User: The target is an LCI fold-containing protein from Bacillus cereus, or possibly one domain of it: MKYYNSEYNFWFTHDRDRDVYKTYKFHNRDGYFANSFEDTNRRIKWYFKGVVGDAPGGGKYGHYEGRQY
The starting design is an 82-residue minibinder: MSLRERRRRIANSLLEQAEQLAAALPPGGTVTLTMVVNLDGVTVTITITVAAGSMTTRTIRRLRRRIMRKMRRATGEPDEDQ

Co-folded model of the target and the binder:
């Protein structure tokens, strides 16, 4: 199942084999990323997995994986 | 890069993420962000919770001041607005 989370620049999908949600890219202008964030509405806890690239115009793209609880 | 500039970038990054996530929340939704940073060998854990529609300019300024103060106190430096 794929969700597009608004123009704030990430898609996520459900990896059913690993039962984990994955973001594609999460942009941050200054290059620091929260280690985790919890979306209480969807009941998904997201964890930072690394930087996946530099953004055009500055900043970094980060990648998160999440588990529903 | 100076410690002051690093703290400022950390706070801006956290608030940028919080704003992005809060804008994607349905009414009544919340998101809690946790960032762990190392500043001069001191580990600082910063946790903020924001709700859908809560990230006004005034709220962002208040959160930035609180986040900056926490980091300054952990590293033994005075508050920015002393």
């Amino acid at each position: 199942m794929k969700y597009y989370n608004s123009e704030y620049n990430f898609w996520f999908t459900h990896d059913r084999d690993r039962d984990v949600y994955k973001t594609y890219k999460f942009h941050n202008r200054d290059g620091y990323f929260a280690n985790s964030f919890e979306d209480t509405n969807r009941r998904i806890k997201w964890y930072f997995k690394g930087v996946v690239g530099d953004a055009p115009g500055g900043g970094k793209y980060g990648h998160y994986e999440g588990r529903q609880y | 890069m100076s410690l002051r500039e690093r703290r400022r970038r950390i706070a801006n990054s956290l608030l940028e993420q919080a704003e992005q996530l809060a804008a994607a929340l349905p009414p009544g939704g919340t998101v809690t962000l946790t960032m762990v940073v190392n500043l001069d060998g001191v580990t600082v854990t910063i946790t903020i919770t924001v709700a859908a529609g809560s990230m006004t300019t005034r709220t962002i300024r208040r959160l930035r001041r609180r986040i900056m103060r926490k980091m300054r106190r952990a590293t033994g430096e005075p508050d920015e607005d002393q």
How does it sit?

Expert: Its first helix lies across the target's Tyr32, Phe26 and Phe37, while its first strand pairs with the target's backbone from Asn35 to Thr40. Every structure and binding effect here is a computational prediction, not a measurement. Each step mutates the template, the best design so far.

User: Does changing leucine 21 to isoleucine, leucine 25 to lysine and leucine 33 to asparagine tighten the hold?

Expert: Seemingly not; the predicted grip loosens sharply, and no reliable pose emerges. In the template, helix residue Leu21 and strand residue Leu33 both rest against target Phe37, so reshaping one and making the other polar may disrupt that hydrophobic cluster.

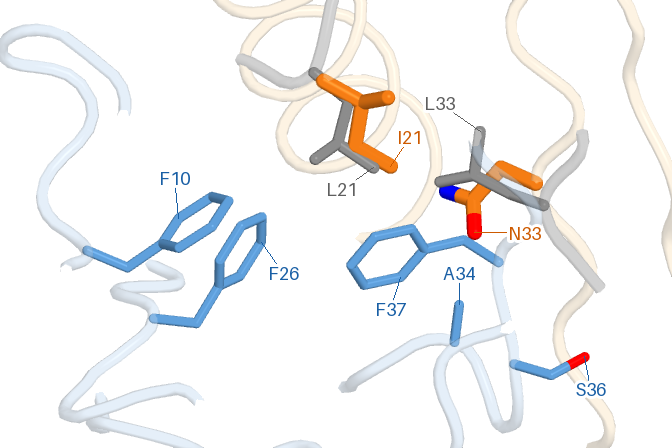
Leucine 21 to isoleucine and leucine 33 to asparagine, overlaid on the template's pose near target Phe26, Ala34 and Phe37, with old side chains gray, new ones orange and target residues blue. Throughout, dashed lines are the polar contacts of just the one model drawn; some don't hold up in repeat predictions, and the text doesn't count them.

User: Which way does binding move with leucine 21 to methionine and leucine 25 to glycine?

Expert: Steeply downward, by prediction. Met21 adds contact with target Tyr8 and Phe10, but binder Gln17 loses target Phe33, and binder Val31 loses target Phe37. Glycine may also leave the binder's loop too flexible.

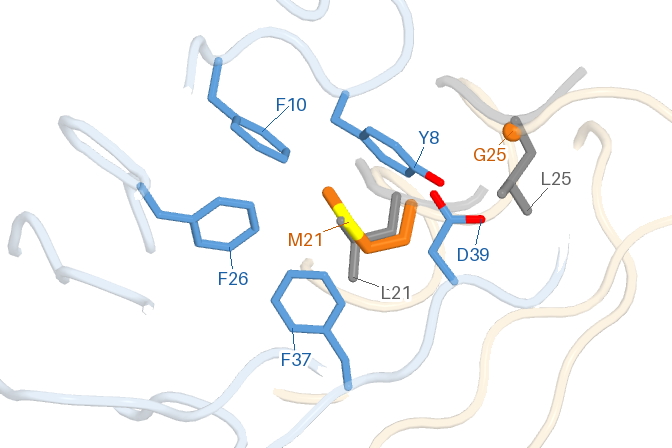
Leucine 21 to methionine and leucine 25 to glycine, with target Tyr8, Phe10, Phe26, Phe37 and Asp39.

User: Should glutamate 16 to glutamine and proline 26 to lysine keep, gain or lose binding?

Expert: They are likely to gain it, and both enter the template. On the helix, Glu16 sits close to target Asp30, another negative charge. Neutral Gln16 removes that probable repulsion, keeps the hydrogen bond to target Arg29's backbone and adds one to His27's. In the loop, Lys26 makes a backbone hydrogen bond to target Asn41, where proline only packs. Either mutation could be responsible.

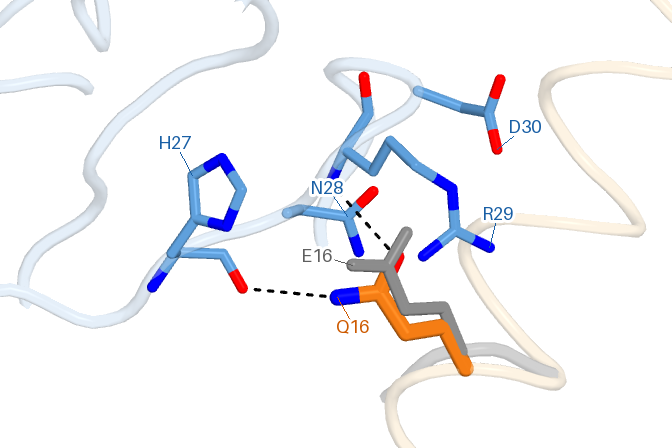
Glutamate 16 to glutamine, with target His27, Asn28, Arg29 and Asp30.

User: Is the grip firmer with glycine 29 to leucine and methionine 35 to tyrosine?

Expert: Apparently not; it is predicted to be far weaker, with no dependable pose. The strand's Met35 fits against target Tyr32, Phe33 and Ala34, where a rigid ring may lack room. The loop may also need glycine's backbone freedom.

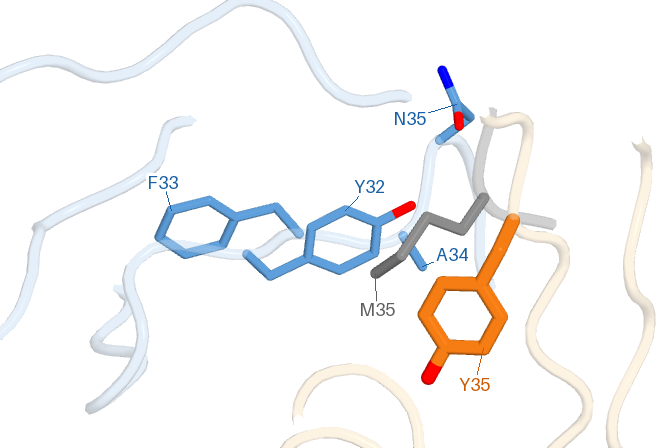
Methionine 35 to tyrosine, with target Tyr32, Phe33, Ala34 and Asn35.

User: What is the direction for glutamine 17 to arginine and leucine 21 to proline?

Expert: Predicted binding falls sharply, and the placement becomes uncertain. The helix's Gln17 hydrogen-bonds to target Tyr64 and the backbone of Ala34, an arrangement the longer, charged arginine may not match. Proline also tends to break helices.

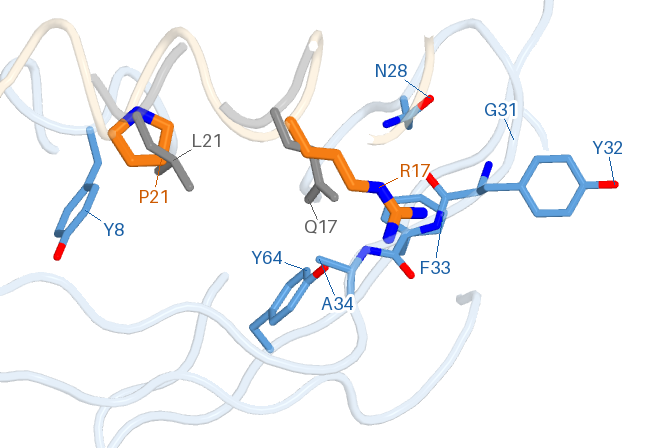
Glutamine 17 to arginine and leucine 21 to proline, overlaid on the template's pose near target Phe33, Ala34 and Tyr64.

User: What is expected of leucine 25 to threonine and threonine 32 to tyrosine?

Expert: A large loss of binding is likely. Binder Tyr32 keeps the backbone pairing with target Glu38 and adds packing on Glu38 and Thr40. However, Thr25 only grazes target Asn41, which leucine packs against, and binder Thr30 loses its side-chain hydrogen bond to target Thr40.

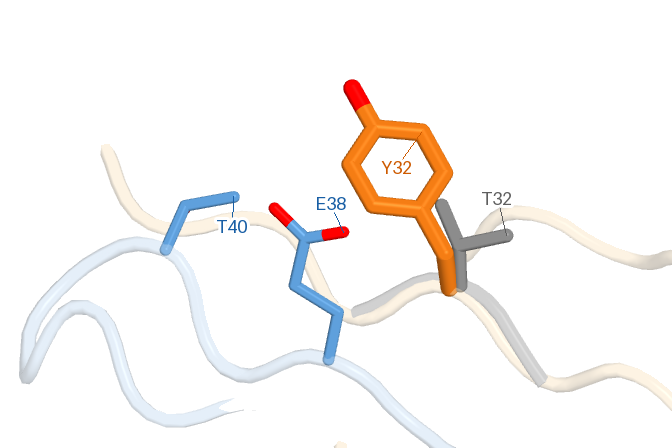
Threonine 32 to tyrosine, with target Glu38 and Thr40.

User: Do arginine 6 to lysine, alanine 24 to glutamate and valine 31 to isoleucine strengthen the hold?

Expert: Seemingly yes; predicted binding improves, and all three join the template. On the helix, Lys6 settles against target Tyr32, which arginine only brushes, and Glu24 trades alanine's contacts with target Glu7 and Arg42 for a hydrogen bond to Asn5. On the strand, Ile31 packs against target Asp39 instead of Phe37. Binder Asn12 also meets target Asp30. No single mutation can take the credit.

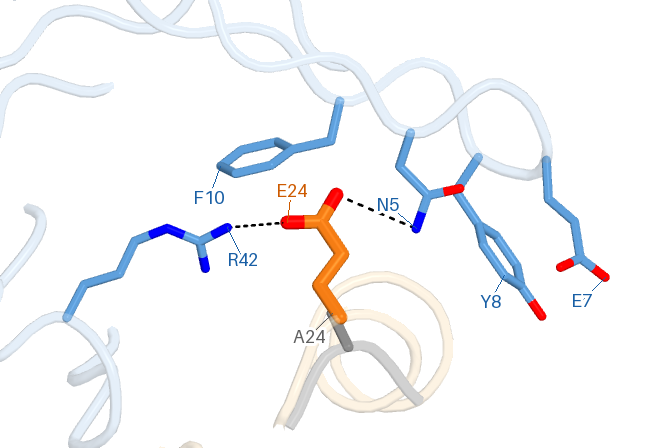
Alanine 24 to glutamate, with target Asn5, Glu7, Tyr8 and Arg42.

User: Where do isoleucine 31 to lysine and threonine 34 to tyrosine take binding?

Expert: Far downward in the prediction, without a trustworthy pose. Binder Thr34 pairs with the backbone of target Asn35 and Ser36. Both original residues are beta-branched, a shape that suits strands, so replacing them may unsettle the pairing.

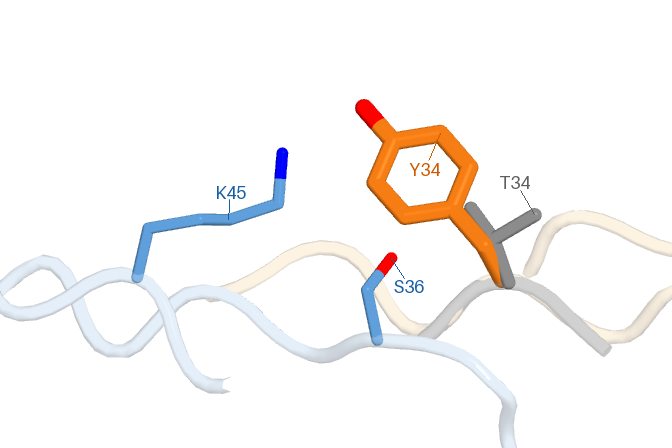
Threonine 34 to tyrosine, overlaid on the template's pose near target Ser36 and Lys45.

User: Do serine 13 to alanine, leucine 21 to phenylalanine and valine 36 to glutamate keep, gain or lose binding?

Expert: They are expected to lose much of it. On the helix, Ala13 lacks the hydroxyl that bonds to target Asn28 and Tyr32's backbone, and Phe21 loses target Phe26. On the strand, Glu36 keeps its backbone bond to target Asn35 but no longer packs there.

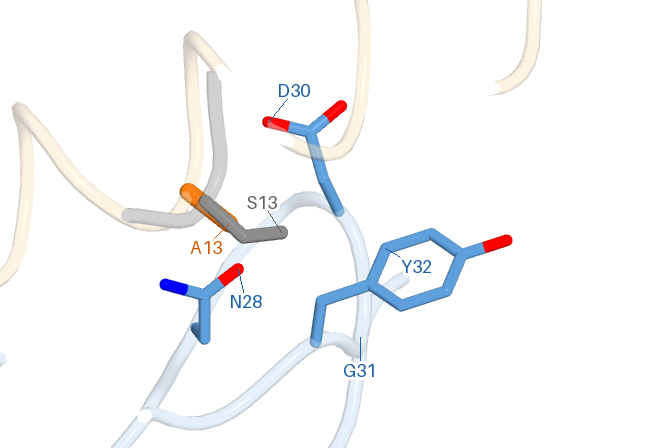
Serine 13 to alanine, with target Asn28, Asp30, Gly31 and Tyr32.

User: Is the hold tighter with glutamine 16 to glycine, threonine 30 to tyrosine and leucine 33 to serine?

Expert: Seemingly not; the modelled grip loosens greatly. Small, polar Ser33 hardly reaches target Ala34 and Phe37, and Tyr30 gives up threonine's side-chain bond to target Thr40. Gln16 only skims the target in this template, but glycine may destabilize the helix.

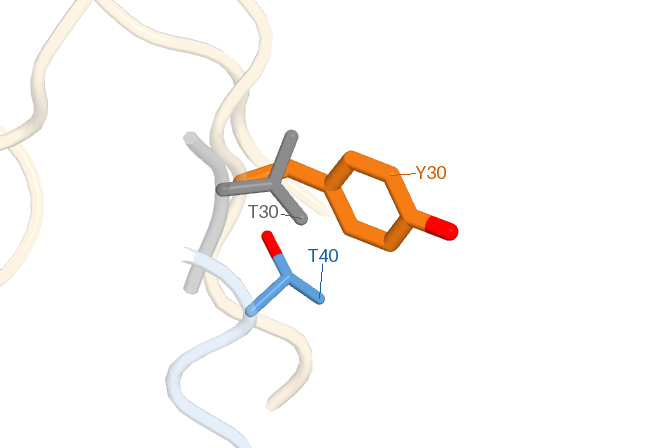
Threonine 30 to tyrosine, with target Thr40.

User: Which direction for glutamine 17 to tryptophan and threonine 30 to arginine?

Expert: Strongly downward, as computed, with no credible pose. Tryptophan is probably too bulky for glutamine's place against target Phe26 and Phe33, and arginine removes the hydroxyl that bonds to target Thr40.

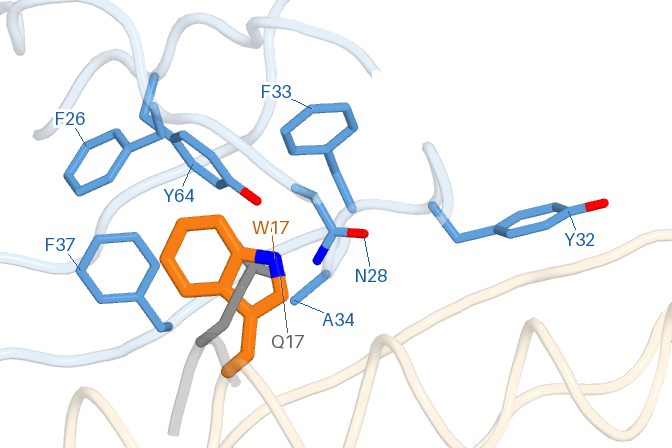
Glutamine 17 to tryptophan, overlaid on the template's pose near target Phe26, Phe33, Ala34 and Tyr64.

User: What is the forecast for glutamate 19 to leucine and glycine 28 to alanine?

Expert: Binding is likely to decline. Neither residue at helix position 19 steadily touches the target, and loop position 28 merely shifts from grazing target Thr40 to Asn41. Binder Ser13 loses some hydrogen bonding, but the local contacts don't explain why.

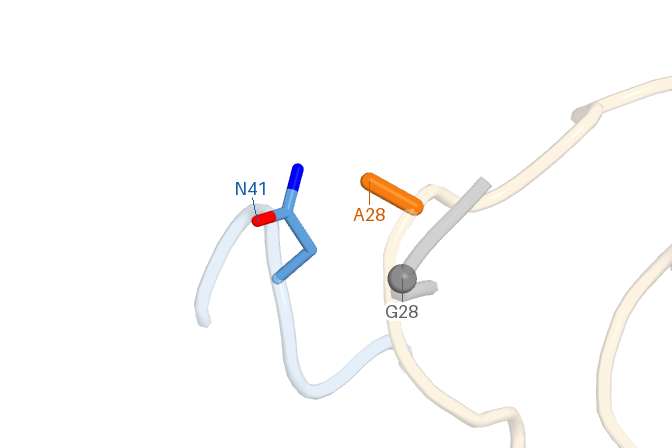
Glycine 28 to alanine near target Asn41, with the template overlaid on the new pose.

User: Do leucine 25 to phenylalanine and valine 36 to proline make the grip firmer?

Expert: Apparently not; it is predicted to slacken greatly. Phe25 leaves target Asn41 for Tyr8, Phe37 and Asp39, while binder Ile31 loses that aspartate. Pro36 has no amide hydrogen, and the backbone bond to target Asn35 disappears, possibly fraying the strand pairing.

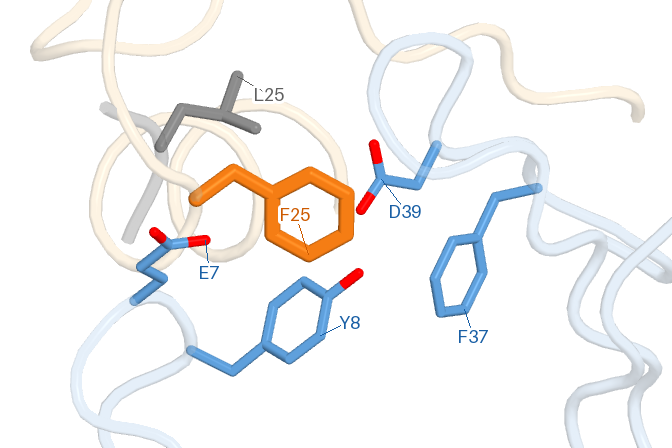
Leucine 25 to phenylalanine near target Tyr8, Phe37 and Asp39, with the template overlaid on the new pose.

User: How does binding shift with glutamine 16 to histidine, alanine 23 to isoleucine and glutamate 24 to threonine?

Expert: Downward; predicted binding weakens. The shorter Thr24 loses the hydrogen bond to target Asn5, a plausible cause. His16 only brushes target His27, and helix position 23 has no lasting contact either way.

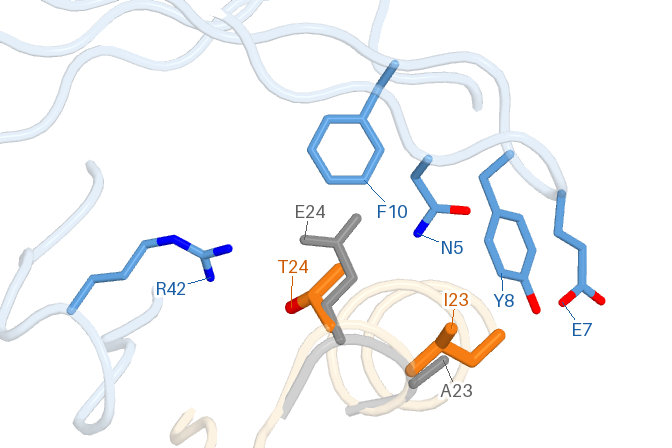
Glutamate 24 to threonine and alanine 23 to isoleucine, with target Asn5, Tyr8 and Arg42.

User: Would serine 13 to lysine, leucine 21 to tyrosine and leucine 33 to phenylalanine keep, gain or lose binding?

Expert: A heavy loss is likely, and no convincing pose forms. Rings in place of both leucines may overcrowd target Phe37, while lysine may not fit serine's spot beside target Asn28 and Tyr32.

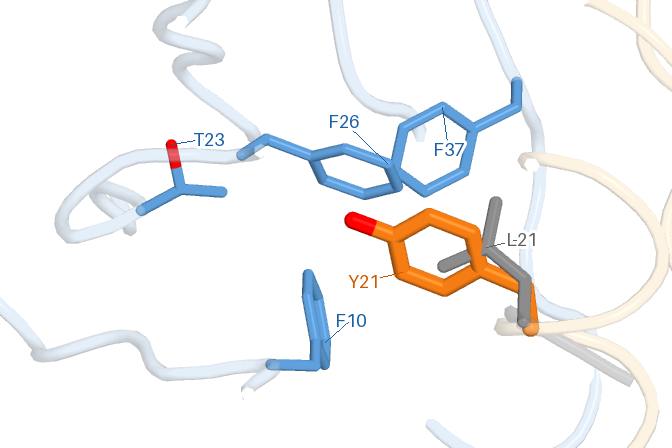
Leucine 21 to tyrosine, overlaid on the template's pose near target Phe10, Phe26 and Phe37.

User: Do isoleucine 10 to leucine and serine 13 to alanine tighten the hold?

Expert: Seemingly not; the predicted grip stays similar, and the template is unchanged. Both new residues still pack against target Tyr32, and Ala13 keeps its backbone bond to target Asn28. Serine's hydroxyl thus looks dispensable, suggesting that the earlier loss with Ala13 owes more to Phe21 or Glu36.

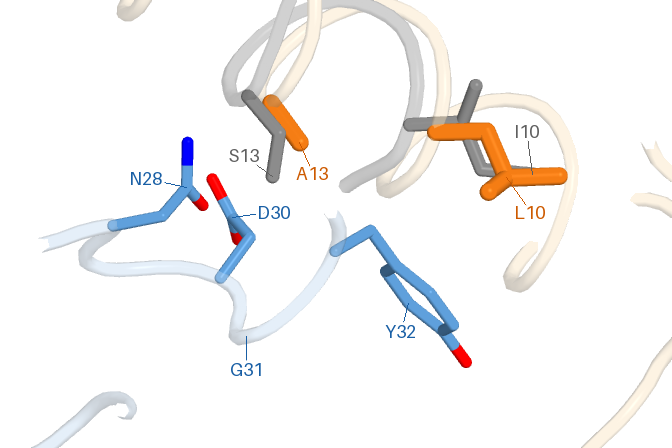
Serine 13 to alanine and isoleucine 10 to leucine, with target Asn28, Asp30 and Tyr32.

User: Which design is best overall?

Expert: The template carrying Lys6, Gln16, Glu24, Lys26 and Ile31. It is predicted to bind far better than the start, with a confidently modelled interface.
Its sequence is: MSLREKRRRIANSLLQQAEQLAAELKPGGTITLTMVVNLDGVTVTITITVAAGSMTTRTIRRLRRRIMRKMRRATGEPDEDQ

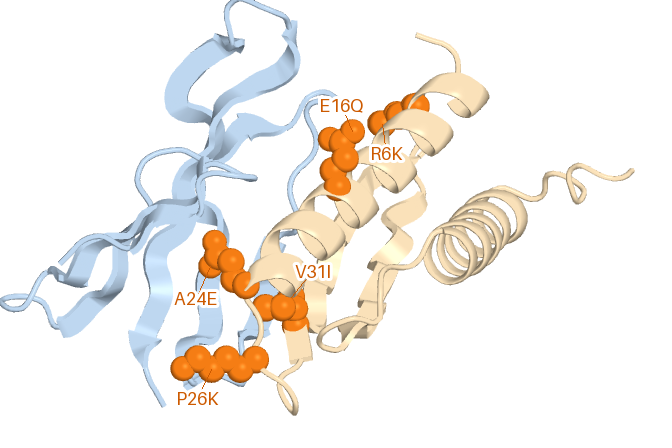
The final complex, with the target pale blue, the binder pale orange and side chains that differ from the start as orange spheres.

User: What does this target want from a binder?

Expert: The predictions favor a helix covering its aromatic residues and a strand pairing with its backbone. Since the mutations come in groups, individual preferences are inferences.

On the binder's helix, they favor isoleucine or leucine at 10 and a small residue at 13 against target Tyr32, Gln17 bonding to target Ala34 and Tyr64, and Leu21 against target Phe10, Phe26 and Phe37. Around these, they favor Lys6, neutral Gln16 near target Asp30, Glu24 reaching target Asn5, and the loop's Leu25 and Lys26 beside target Asn41.

On the binder's strand, they favor threonines at 30, 32 and 34 for pairing, with hydrophobic Ile31, Leu33, Met35 and Val36 for packing.

They disfavor proline in the helix or paired strand, bulkier residues at 13, 17 or 35, polar residues at 33, and replacing Leu21 or the loop glycines. Aromatic replacements may add contacts, but every variant carrying one is predicted to bind less well.